User: The target is a YtkA-like domain-containing protein from an unclassified Bradyrhizobium: MRTIVCMLVAVAALTAGYPQAAHGQVRAKAAVTCVSAGQVLEYDCTIRLANARSGEPLSGLTVSVGADMPSMPGMHNVRAVKATEQAEKGAYKVRLELEMHGDWAVQIDLRGAVRDRVISMLRFEEADVTDVKPSSGRRGH

The starting design is a 65-residue minibinder: SRKRRFMRDVREFVGVLRELHDRYGLSEDELVRLLRAFIFRNYGLRPNPHDARWLLRYAWREVRQ

How does it sit on the target?

Advisor: Every pose and outcome here comes from prediction, and none from measurement. The binder's Phe6 (helix 1), Tyr43 (helix 2) and loop residues Leu45 and Pro47 cover a hydrophobic patch formed by target Met72 and Met75, with binder Lys3 alongside. Helix 3 lies against target Met100, His101, Asp103 and Arg123. This design is the first template, meaning the best so far, from which each candidate is made.

User: Tell me what Trp54→Ser does to affinity for the target.

Advisor: It is predicted to lower it. Trp54, on helix 3, rests its broad ring against target His101 and Glu126, whereas serine only grazes the target. The lost surface probably explains the drop, and the template stays.

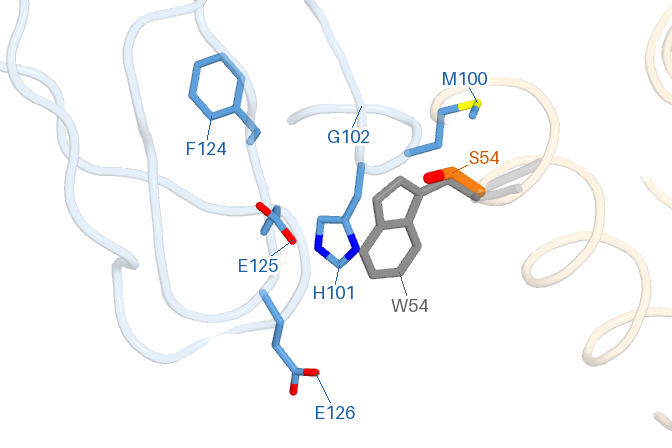
Trp54→Ser, with the old side chain gray, the new one orange, and target residues including His101 and Glu126 blue. Only one of the repeated predictions is pictured each time, with dashes for its possible hydrogen bonds; the description keeps to bonds found in a majority of the models.

User: Is Lys3→Arg + His50→Arg likely to strengthen binding?

Advisor: No, predicted binding is far weaker. Arg3 keeps lysine's salt bridge to target Glu99 but loses its hydrogen bond to target Asn77. On helix 3, Arg50 touches target Arg123 as histidine does, but brings two positive charges together. Either mutation could be responsible.

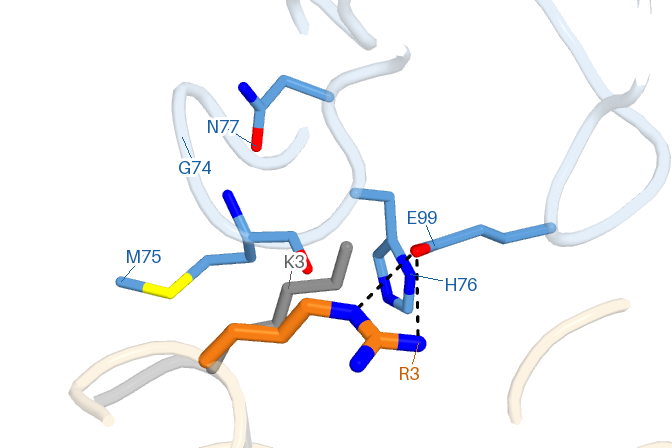
Lys3→Arg beside target Met75, Asn77 and Glu99.

User: I'm curious whether Lys3→Glu holds the target more firmly than the template does.

Advisor: No, far less firmly, by prediction. No reliable pose emerges, but replacing a positive charge with a negative one plausibly turns attraction to target Glu99 into repulsion.

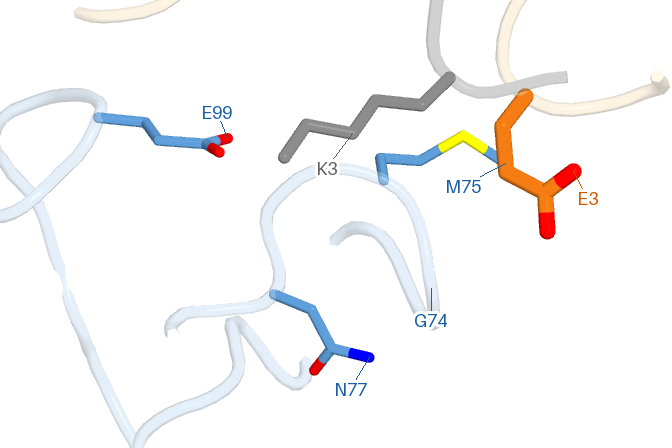
Lys3→Glu with target Met75, Asn77 and Glu99.

User: Is Lys3→Phe + Asp51→Gln harmful or helpful?

Advisor: Very harmful, the predictions suggest. In the template, Asp51 on helix 3 hydrogen-bonds to target Ser71 and the backbone of target Asp103. Longer glutamine may not fit there, and phenylalanine cannot form Lys3's salt bridge. The candidate's placement is uncertain, and the two effects cannot be separated.

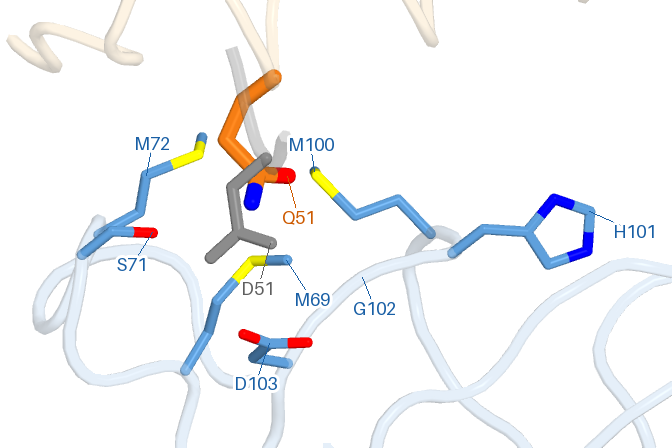
Asp51→Gln near target Met69, Ser71 and Asp103.

User: What does Asn48→Gly do to affinity?

Advisor: It lowers predicted affinity sharply. This loop asparagine hydrogen-bonds to target Ser71 through both backbone and side chain, while glycine hardly reaches it. Glycine may also loosen the loop.

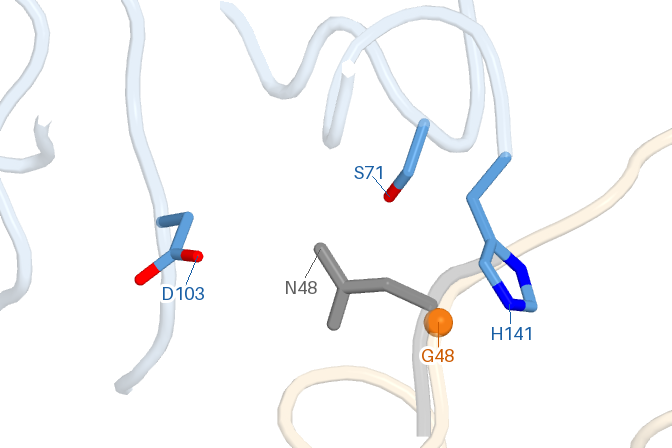
Asn48→Gly near target Ser71 and Asp103.

User: Is Lys3→Met + Leu55→Asn likely to strengthen binding?

Advisor: No, it is expected to weaken it greatly. Methionine removes the charge facing target Glu99, and polar asparagine replaces a helix 3 leucine that lies against target Met100. Both are plausible costs, though there is no dependable pose to inspect.

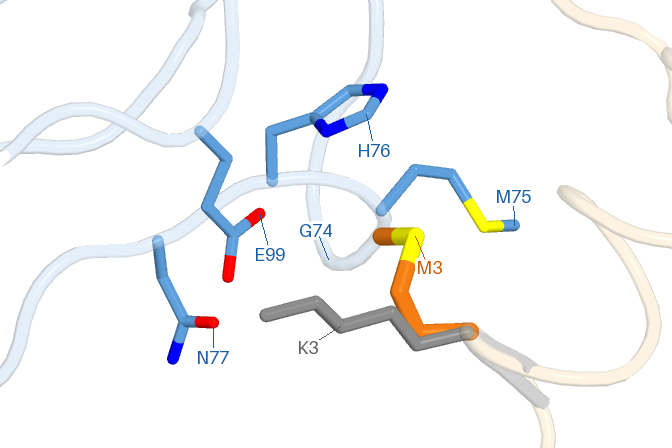
Lys3→Met laid onto the template's pose, with target Met75, Asn77 and Glu99.

User: Does Phe6→Trp leave the target more firmly bound?

Advisor: Yes, more firmly, as modelled. Tryptophan keeps the contacts with target Met72 and Met75 and adds a hydrogen bond to target His76, which phenylalanine's ring cannot make. That seems to outweigh the loss of binder Asn48's hydrogen bonds to target Ser71. This candidate becomes the template.

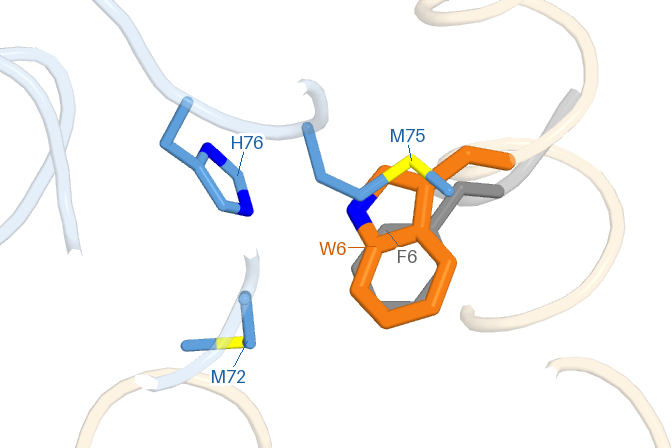
Phe6→Trp with target Met72, Met75 and His76.

User: Is Trp6→Val harmful or helpful?

Advisor: Harmful, by prediction. Valine still touches target Met75 but loses Met72 and His76, and binder Tyr43 and Pro47 lose their methionine contacts too. Although binder Asn48 regains its hydrogen bonds, this patch appears to need a large side chain. Trp6 stays.

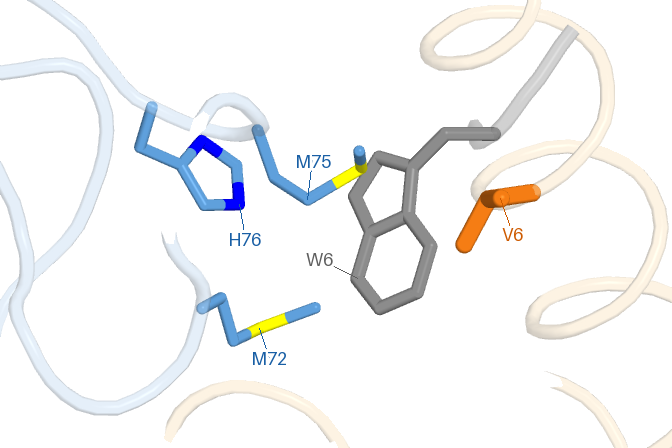
Trp6→Val with target Met72, Met75 and His76.

User: Tell me what Tyr58→Asp does to affinity.

Advisor: It raises predicted affinity. In the current template, this helix 3 tyrosine only brushes target Glu99. Aspartate settles against target Met100 and His101, hydrogen-bonding to the histidine's backbone and side chain. A short acceptor evidently suits the spot, and Asp58 joins Trp6 in the template.

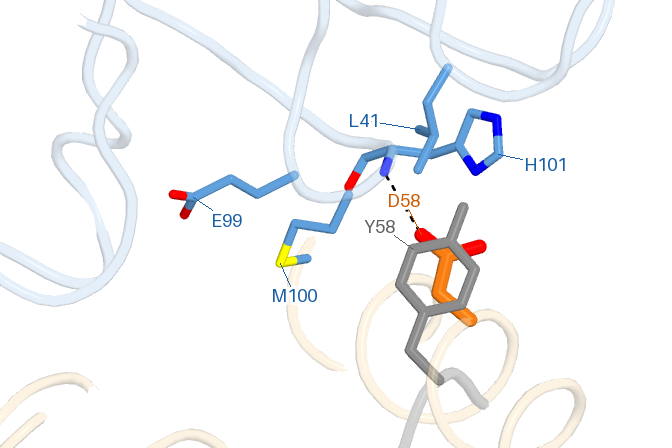
Tyr58→Asp near target Glu99, Met100 and His101.

User: Is Ala59→Val + Val63→Ile likely to strengthen binding?

Advisor: Yes, computed binding improves, and both mutations are carried forward. Neither helix 3 position steadily touches the target before or after. Binder Lys3 recovers a contact with target Met75, but the contacts offer no clear explanation.

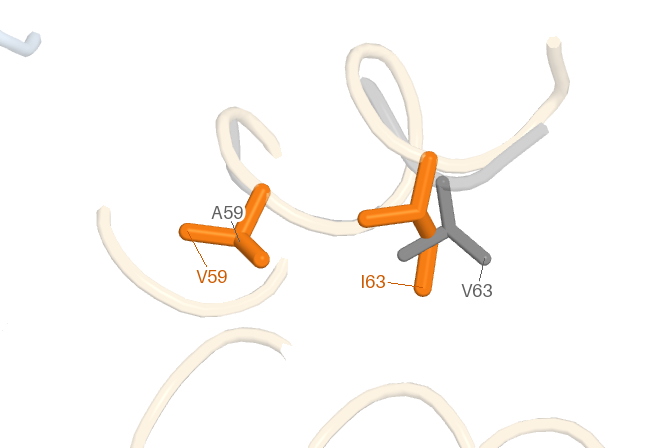
Ala59→Val + Val63→Ile, with no target residue close enough to draw.

User: I'm curious whether Arg61→Asn holds the target more firmly.

Advisor: No, about as firmly, in the prediction. Arg61 on helix 3 forms a salt bridge with target Glu126, while asparagine makes no lasting contact. The bridge seems to contribute little, as is common for charge pairs exposed to water. The template keeps Arg61.

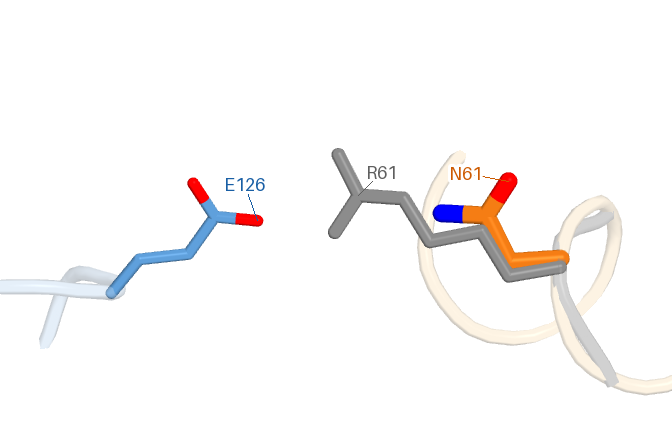
Arg61→Asn with target Glu126.

User: Is His50→Lys + Asp58→Thr harmful or helpful?

Advisor: It is predicted to be very harmful. His50 hydrogen-bonds to target Arg123 and touches target Glu125; lysine loses both and puts a like charge beside the arginine. Thr58 still meets target Met100 but lacks aspartate's hydrogen bonds to target His101. Either change could account for the drop.

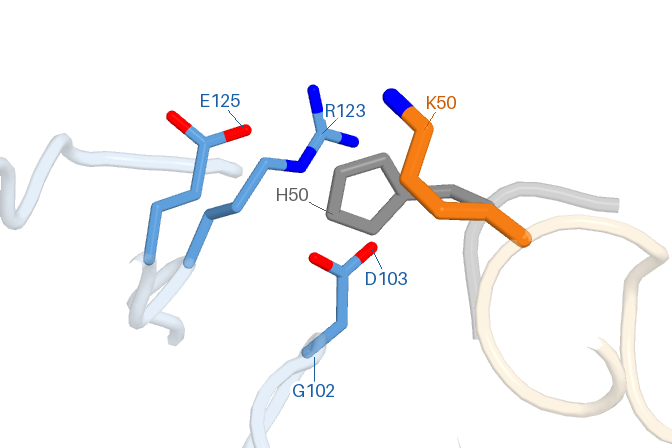
His50→Lys near target Arg123 and Glu125.

User: What does Trp54→His + Arg61→Tyr do to affinity?

Advisor: It leaves predicted affinity about unchanged, so the template stands. His54 keeps contact with target His101 and trades target Glu125 and Glu126 for Gly102, while Tyr61 gives up the salt bridge. A smaller ring at binder position 54 may be enough.

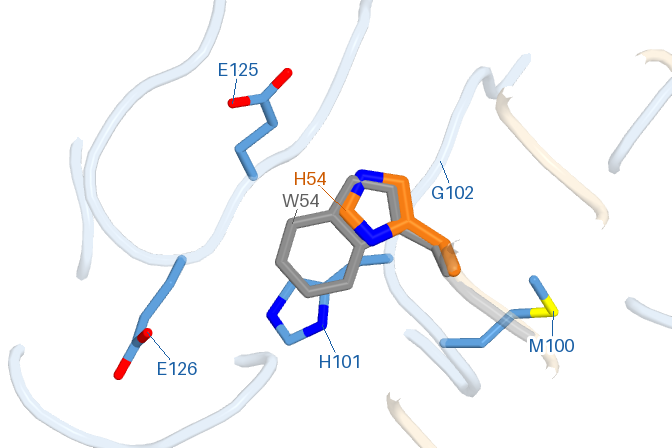
Trp54→His near target His101, Gly102, Glu125 and Glu126.

User: Is Pro47→His + Trp54→Asn likely to strengthen binding?

Advisor: No, modelled binding is much weaker, with no trustworthy pose. Pro47 touches target Met72 and may stiffen the binder's loop, while Trp54 supplies the ring against target His101. Both features go at once, so neither can be singled out.

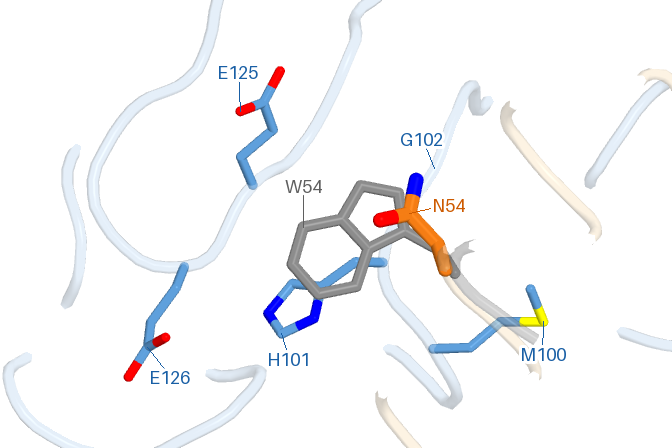
Trp54→Asn near target His101, Glu125 and Glu126.

User: Does Tyr43→Ile + Leu55→Phe hold the target more firmly than the template?

Advisor: No, far less firmly, according to the prediction. Tyr43 normally meets target Met75, and Leu55 target Met100. Both replacements are hydrophobic, so shape may be the problem, with isoleucine too short or phenylalanine too bulky. The pose is too uncertain to tell.

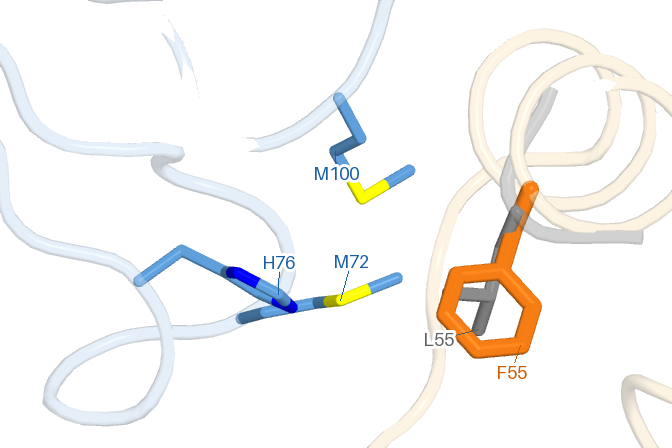
Leu55→Phe near target Met72, His76 and Met100.

User: Is Lys3→Ser harmful or helpful?

Advisor: Very harmful, as computed. Serine only skims the target, losing lysine's salt bridge to target Glu99 and hydrogen bond to target Asn77. Binder Trp6 also loses its bond to target His76. Both reach and charge probably matter here.

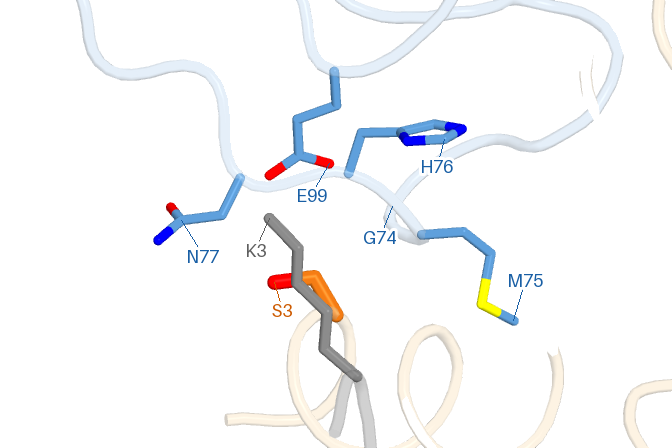
Lys3→Ser with target Met75, His76, Asn77 and Glu99.

User: Which design is best overall?

Advisor: The one carrying Phe6→Trp + Tyr58→Asp + Ala59→Val + Val63→Ile, which has a confidently modelled interface and is predicted to bind far better than the start. Its sequence is: SRKRRWMRDVREFVGVLRELHDRYGLSEDELVRLLRAFIFRNYGLRPNPHDARWLLRDVWREIRQ

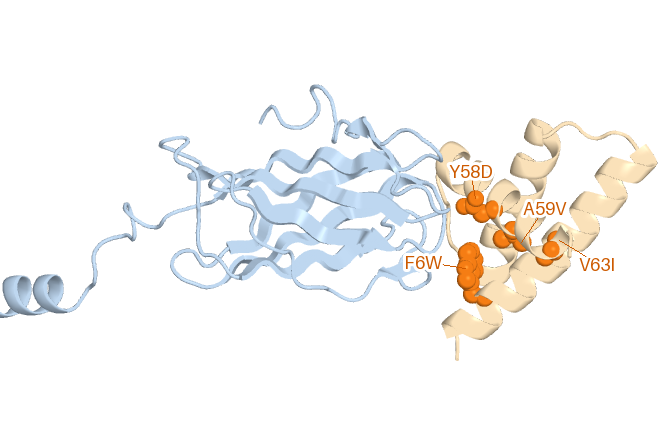
The final complex, with the target pale blue, the binder pale orange, and side chains that differ from the start as orange spheres.

User: What does this target want from a binder?

Advisor: The predictions favor hydrophobic cover for target Met72 and Met75, from binder Tyr43, Leu45, Pro47 and a Trp6 that also hydrogen-bonds to target His76. They favor lysine at binder position 3, reaching target Asn77 and Glu99. Along helix 3, they favor a ring at 54 and aspartate at 58 against target His101. Binder His50, Asp51 and Leu55 seem worth keeping, though each is changed only alongside another mutation, while position 61 looks tolerant.

They disfavor small side chains at binder positions 3, 6 and 54, a negative charge at 3, glycine at 48, and possibly a positive charge facing target Arg123.